Questions about a binder for a Dabb family protein from Actinomycetes

A tryptophan on a surface strand gives this site its character, and an arginine on a nearby helix sits close enough for one binder side chain to touch both. The target is a Dabb family protein from Actinomycetes. The binder is a minibinder of 63 residues. Every structure and binding effect described here is computed; none has been measured.

Target sequence: MSIRHIVLFKFRSGVTWADPRVAEAARMSKSHGQHIDEIQEWWAGPDVYRRDNSYDFAVMGLFADHDALSRYQAHPHHQKGTVLWRELATWIVLDLDEERARQETS
Starting binder sequence: HPTPAELMRMGKAALRNGDRARLREIFRLMLEAGNFEFVRDLDPDSEADVDKFIDLFRDIAQS

The tryptophan is the target's Trp91 and the arginine its Arg86. In the starting model, the binder's Asp59 contacts both and forms a salt bridge with Arg86. Helix 1 of the binder lies along target residues 70 to 74, a loop around Phe36 meets Ala74 and Gln79, and the end of helix 3 reaches Trp91. Each round below tests swaps on the parent sequence, the best design so far.

Problem: Imagine a binder that differs from the parent sequence only by F36Y, in the loop. How would its affinity for the target compare?

Solution: Its predicted affinity is lower, so Phe36 stays. Phe36 rests against the target's Ala74; Tyr36 loses that contact and only grazes Gln79. Contacts from Ala5 to Ser70, and from the backbones of Asn35 and Glu37 to Gln79, disappear too. The added hydroxyl probably suits this nonpolar contact poorly.

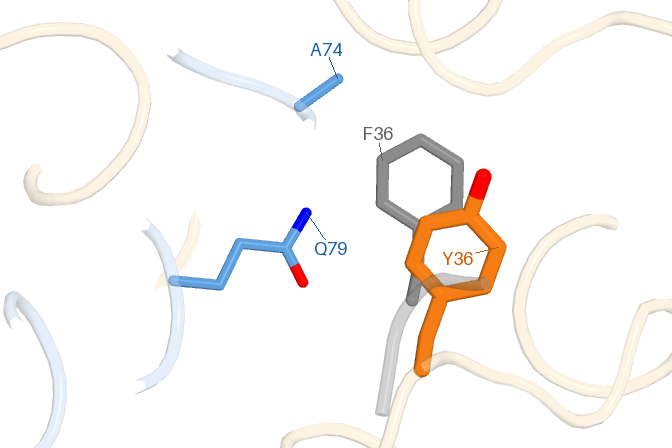
Close-up of F36Y with the target's Ala74 and Gln79; the old side chain is gray, the new one orange and the target's residues blue. Dashes in these pictures mark polar contacts in a single prediction; the text goes by what most predictions agree on, which may be fewer bonds.

Problem: Describe the change in predicted affinity resulting from Q62N, near the end of helix 3.

Solution: Predicted affinity holds steady, and the parent sequence is unchanged. Gln62 meets the target through its backbone, which hydrogen-bonds to Trp91, and Asn62 keeps that bond. Since the side chain makes no listed contact, a slightly shorter amide plausibly matters little.

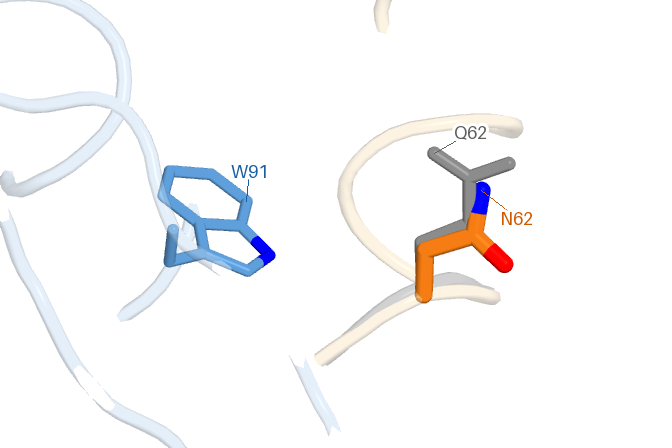
Close-up of Q62N with the target's Trp91.

Problem: What does S63E do to binding at the binder's last residue?

Solution: Nothing notable; predicted binding is about the same, and Ser63 stays in the parent sequence. Ser63 hydrogen-bonds to His78 and Thr82 and touches Trp91. Glu63 keeps the Thr82 bond and the Trp91 contact, reaches Val7 and Phe9, and moves its backbone bond from His78 to His5. The gains and losses may roughly cancel.

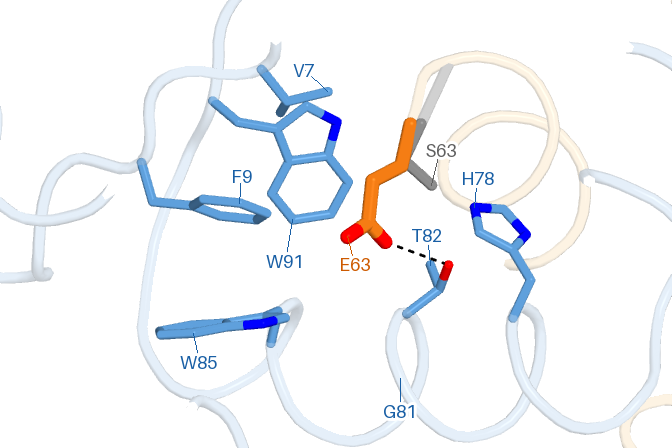
Close-up of S63E with the target's Val7, Phe9, His78, Gly81, Thr82, Trp85 and Trp91.

Problem: Is there any binding benefit from D59P, on helix 3?

Solution: None; the model predicts a large loss, and Asp59 stays. Asp59 pairs its negative charge with the target's Arg86 and also touches Trp91. Pro59 still lies against both, and against Thr82, but the salt bridge is gone. Losing the charge that answers Arg86 is a likely part of the cost.

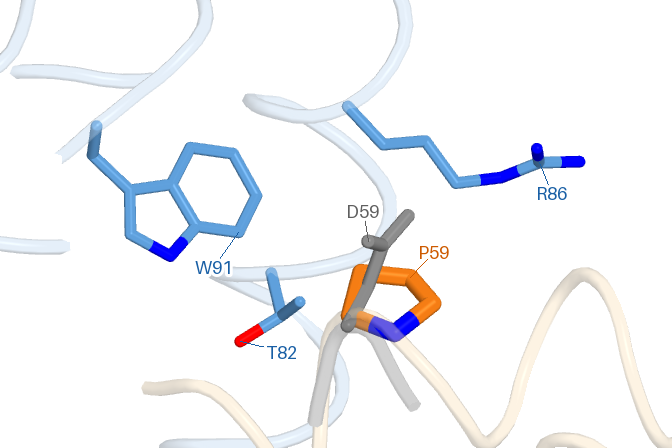
Close-up of D59P with the target's Thr82, Arg86 and Trp91.

Problem: How does the I60L variant, changed on helix 3, compare with the parent sequence in its affinity for the target?

Solution: It matches the parent sequence closely in predicted affinity, and Ile60 is kept. Ile60 sits against the target's Gln79 and Thr82, and Leu60 does the same, although Phe38 loses its contact with Gln79. The two side chains are similar in size and equally nonpolar, which probably explains the small effect.

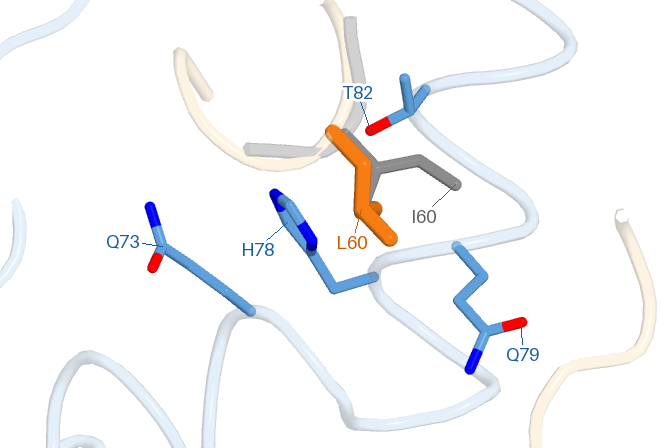
Close-up of I60L with the target's Gln73, His78, Gln79 and Thr82.

Problem: Is the variant carrying I26V, Q62N and S63T together an improvement over the parent sequence?

Solution: Yes, a predicted improvement, and all three swaps carry forward. Residue 26, on helix 2, has no lasting contact with the target before or after. Asn62 keeps the backbone bond to Trp91. Thr63 keeps Ser63's contacts with His78, Thr82 and Trp91 and adds a backbone bond to His5. Q62N alone was neutral, so the gain more likely involves the other two, but nothing here separates them.

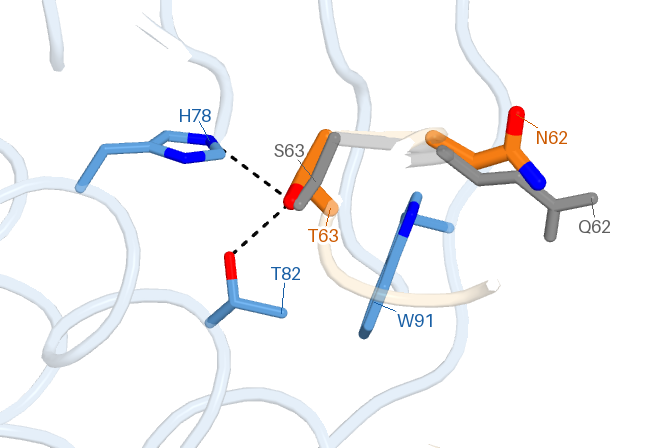
Close-up of S63T and Q62N with the target's His78, Thr82 and Trp91.

Problem: Imagine the new parent sequence with M8F on helix 1, V39I in the loop and L56E on helix 3. How would its affinity compare?

Solution: Its predicted affinity is lower, so none of the three is kept. Phe8 holds Met8's places against the target's Gln73 and Ala74, and residue 39 has no lasting contact either way. Glu56 even adds a salt bridge to Arg86. Against that, Ala5 loses Ser70 and Phe36 loses Ala74. An extra charge pair evidently does not rescue this combination, and the round cannot say which swap does the harm.

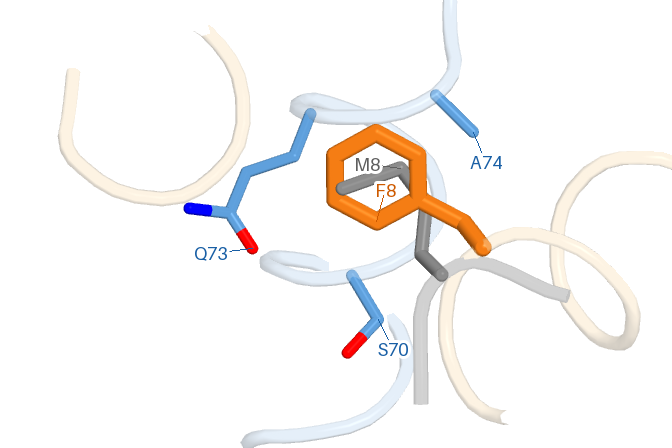
Close-up of M8F with the target's Ser70, Gln73 and Ala74.

Problem: Describe the change in predicted affinity when F36Y is tried again, now on the improved parent sequence.

Solution: Predicted affinity falls again, and Phe36 remains. Tyr36 makes only faint contact with the target's Ala74 and Gln79, while Ala5 loses Ser70 and the backbone of Asn35 loses Gln79. The same swap fails on two backgrounds, which supports the idea that a purely nonpolar ring fits better here.

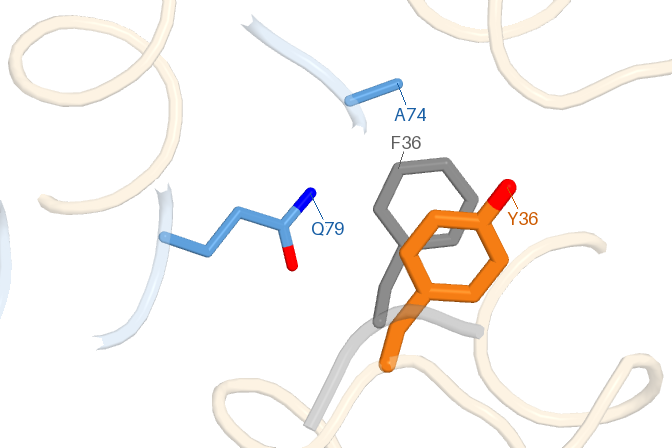
Close-up of F36Y on the newer parent sequence, with the target's Ala74 and Gln79.

Problem: What does A5L, on helix 1, do to binding?

Solution: It strengthens predicted binding, and Leu5 joins the parent sequence. Ala5 touches the target's Ser70 and Arg71; Leu5 keeps both and extends to Asp67. Met8 gives up its contact with Gln73, apparently a small price. The larger nonpolar side chain probably covers more of the target's surface.

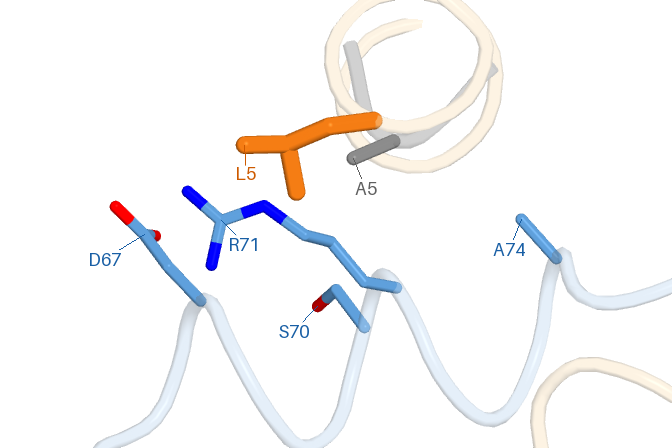
Close-up of A5L with the target's Asp67, Ser70, Arg71 and Ala74.

Problem: Is there any binding benefit from M8Q on helix 1 together with N35F in the loop?

Solution: None; the predicted loss is large, and both positions stay as they were. Asn35's side chain hydrogen-bonds to the backbone of the target's Ala74, and its own backbone bonds to Gln79. Phe35 has neither bond and rests on His75 and Pro76 instead. Glu37's backbone bond to Gln79 goes as well, while Gln8 gains Gln73. Losing the amide at 35 is a plausible cause, though M8Q may share the blame.

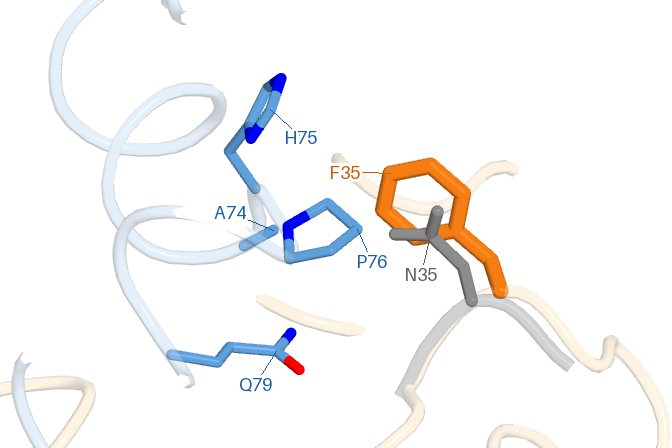
Close-up of N35F with the target's Ala74, His75, Pro76 and Gln79.

Problem: How does the L5H variant compare with the parent sequence in its affinity for the target?

Solution: It falls short in predicted affinity, and Leu5 stays. His5 touches the same target residues as Leu5, namely Asp67, Ser70 and Arg71, but Phe36 loses Ala74. With the local contacts matched, the more polar ring may simply be a poorer filler than leucine.

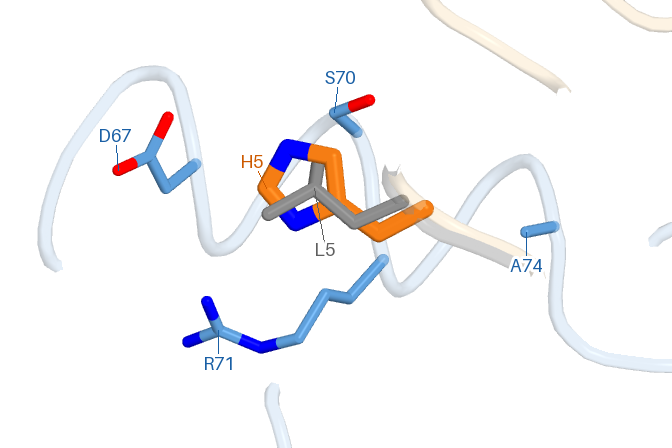
Close-up of L5H with the target's Asp67, Ser70, Arg71 and Ala74.

Problem: Is the variant with M8E on helix 1 and T63V at the last residue an improvement over the parent sequence?

Solution: No, it is a large step backward by prediction, and neither swap is kept. In the parent sequence Met8 lies against the target's Ala74, while Thr63 bonds to His5, His78 and Thr82 and touches Trp91. For the variant, the model does not place either new residue reliably, so its contacts cannot be read. Glu8 brings charge and Val63 lacks a hydroxyl; either could hurt.

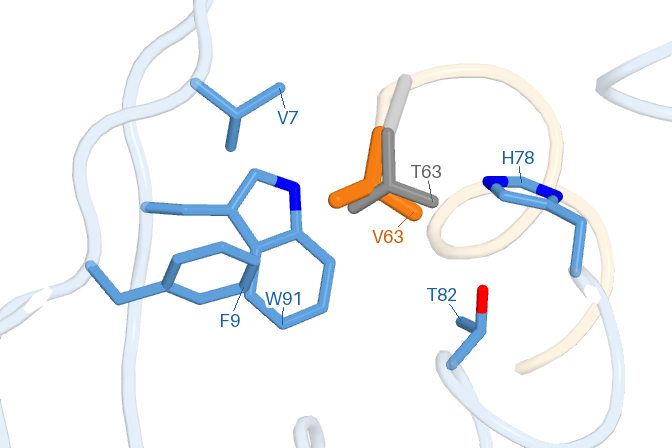
Close-up of T63V with the target's Val7, Phe9, His78, Thr82 and Trp91.

Problem: Imagine the parent sequence with L5A, D55E and T63S. How would its affinity for the target compare?

Solution: Its predicted affinity is lower, and the parent sequence stands. Ala5 loses the target's Asp67, Ser63 loses the backbone bond to His5, and Glu55 only grazes Arg86, as Asp55 does. Met8 regains Gln73. Since A5L helped by itself, undoing it probably accounts for part of the drop; the shares of the other two are unknown.

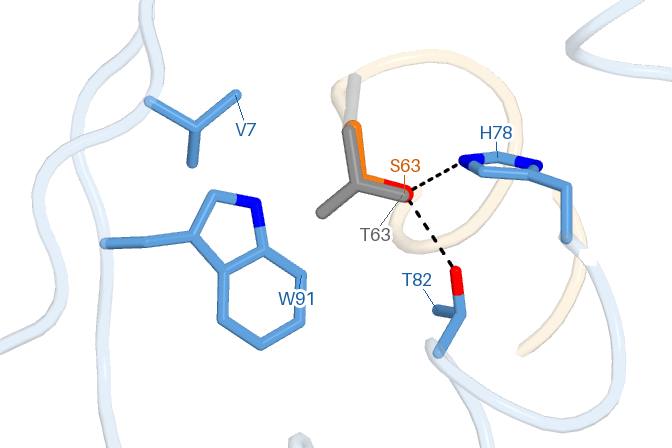
Close-up of T63S with the target's Val7, His78, Thr82 and Trp91.

Problem: Describe the change in predicted affinity resulting from L5I on helix 1 with L56F and D59S on helix 3.

Solution: Predicted affinity falls sharply, and all three swaps are dropped. Ile5 loses the target's Ser70. Phe56 gains Thr82 and Val83 beside Arg86. Ser59 replaces the salt bridge to Arg86 with a hydrogen bond, though the neighboring Asp55 picks up a salt bridge of its own. Asn35's backbone also loses Gln79. Loss of charge at 59 may contribute, but the swaps are not separated.

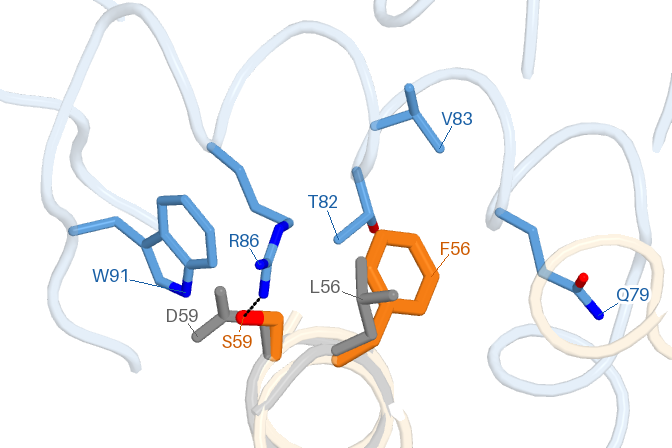
Close-up of D59S and L56F with the target's Gln79, Thr82, Val83, Arg86 and Trp91.

Problem: What do P4V on helix 1 and D55A and D59S on helix 3 do to binding together?

Solution: They weaken predicted binding, and the parent sequence is unchanged. Val4 grazes the target's Ala74 just as Pro4 does. Ala55 gains a backbone bond to Arg86, while Ser59 again has a hydrogen bond where Asp59 has a salt bridge. Leu5 loses Ser70, Phe36 loses Ala74 and Asn35's backbone loses Gln79. Removing two acids near an arginine is a reasonable suspect.

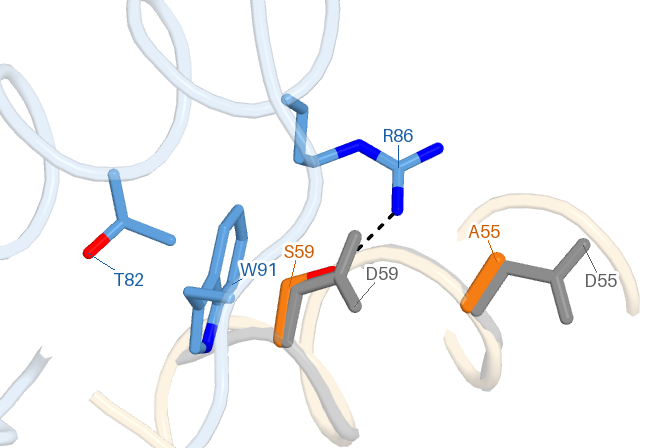
Close-up of D59S and D55A with the target's Thr82, Arg86 and Trp91.

Problem: Is there any binding benefit from P4N on helix 1 with I60H on helix 3?

Solution: None; a large predicted loss, so Pro4 and Ile60 remain. Asn4 still grazes the target's Ala74, His60 still meets Gln79 and Thr82, and Met8 even gains Ser70 and Gln73. The contacts do not explain the result. A polar ring replacing nonpolar Ile60 may matter, but P4N is not ruled out.

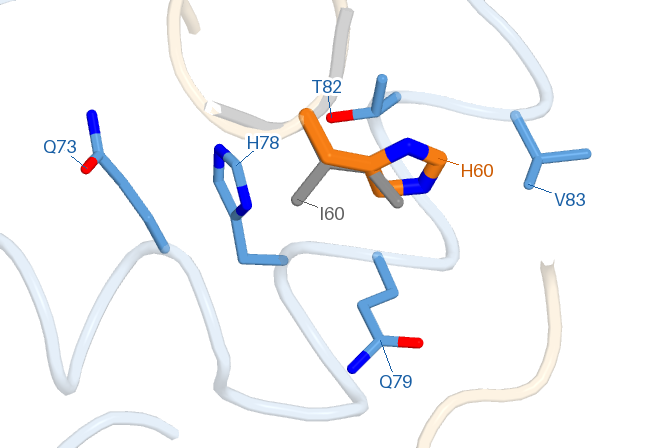
Close-up of I60H with the target's Gln73, His78, Gln79, Thr82 and Val83.

Problem: How does the variant with H1G at the start of the chain and R9K on helix 1 compare with the parent sequence in its affinity for the target?

Solution: It outperforms the parent sequence by prediction, and both swaps carry forward. Residue 1 has no lasting contact with the target in either version. Lys9 keeps Arg9's salt bridge with Asp67, as its positive charge allows. These contacts do not explain the gain, nor show which swap brings it.

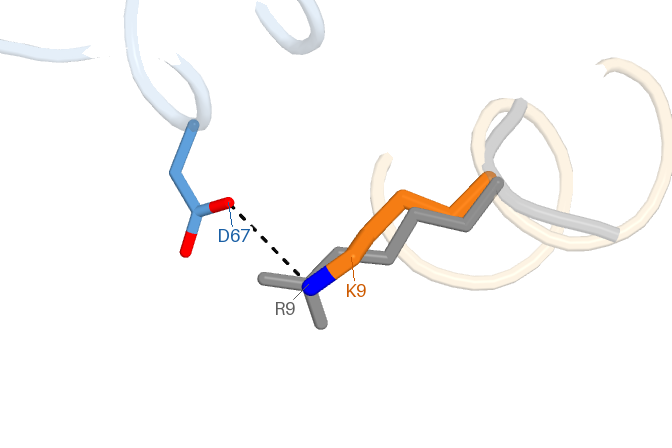
Close-up of R9K with the target's Asp67.

Problem: Is the variant with L56A and D59S, both on helix 3, an improvement over the parent sequence?

Solution: No, it is a predicted step backward, and Leu56 and Asp59 stay. Ala56 only skims the target's Arg86, where Leu56 sits firmly. Ser59 keeps Trp91 but trades its salt bridge to Arg86 for a hydrogen bond, and Phe38 loses Gln79. Less nonpolar bulk and less charge around Arg86 together probably explain the drop.

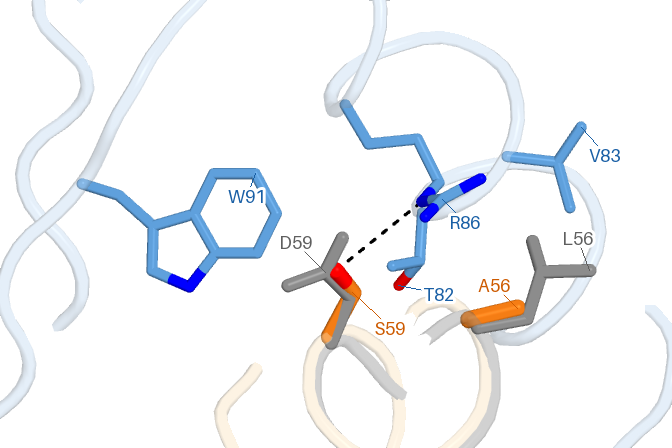
Close-up of D59S and L56A with the target's Thr82, Val83, Arg86 and Trp91.

The overall best is therefore the parent sequence carrying H1G, A5L, R9K, I26V, Q62N and S63T. Its predicted affinity is far better than the starting design's, and its modelled interface is confident.

Final binder sequence: GPTPLELMKMGKAALRNGDRARLREVFRLMLEAGNFEFVRDLDPDSEADVDKFIDLFRDIANT

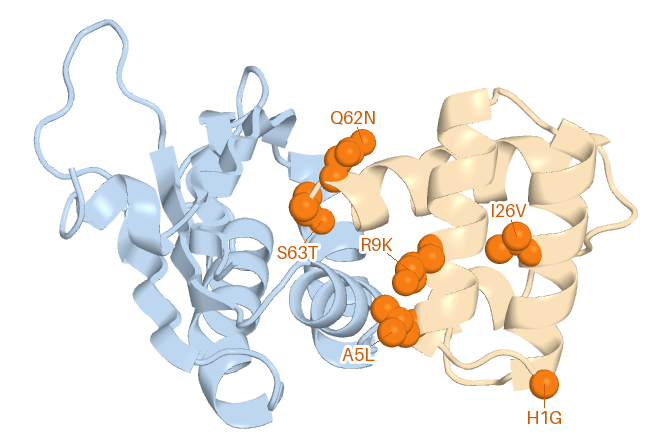
The whole final complex, with the target pale blue, the binder pale orange and the side chains that differ from the start shown as orange spheres.

What does this target want from a binder? The predictions favor a nonpolar side chain at position 5, with leucine ahead of alanine and histidine, against the target's Asp67, Ser70 and Arg71. They favor phenylalanine over tyrosine at 36, beside Ala74. At 59 they favor an acid facing Arg86 and Trp91: proline alone costs a great deal, and serine appears only in weaker combinations. At 60, leucine does as well as isoleucine, while histidine is doubtful.

Other lessons are looser. Keeping Met8, Asn35 and Leu56 looks prudent, since every replacement tried there belongs to a losing combination. A positive charge at 9 keeps the pairing with Asp67. Position 62 works through its backbone and accepts glutamine or asparagine. At 63, serine and glutamate are equivalent on the starting design, threonine belongs to a winning combination, and valine to a losing one. The main things to avoid are giving up the charge at 59, adding polarity at 36, and counting a new contact as a gain without checking what is lost elsewhere.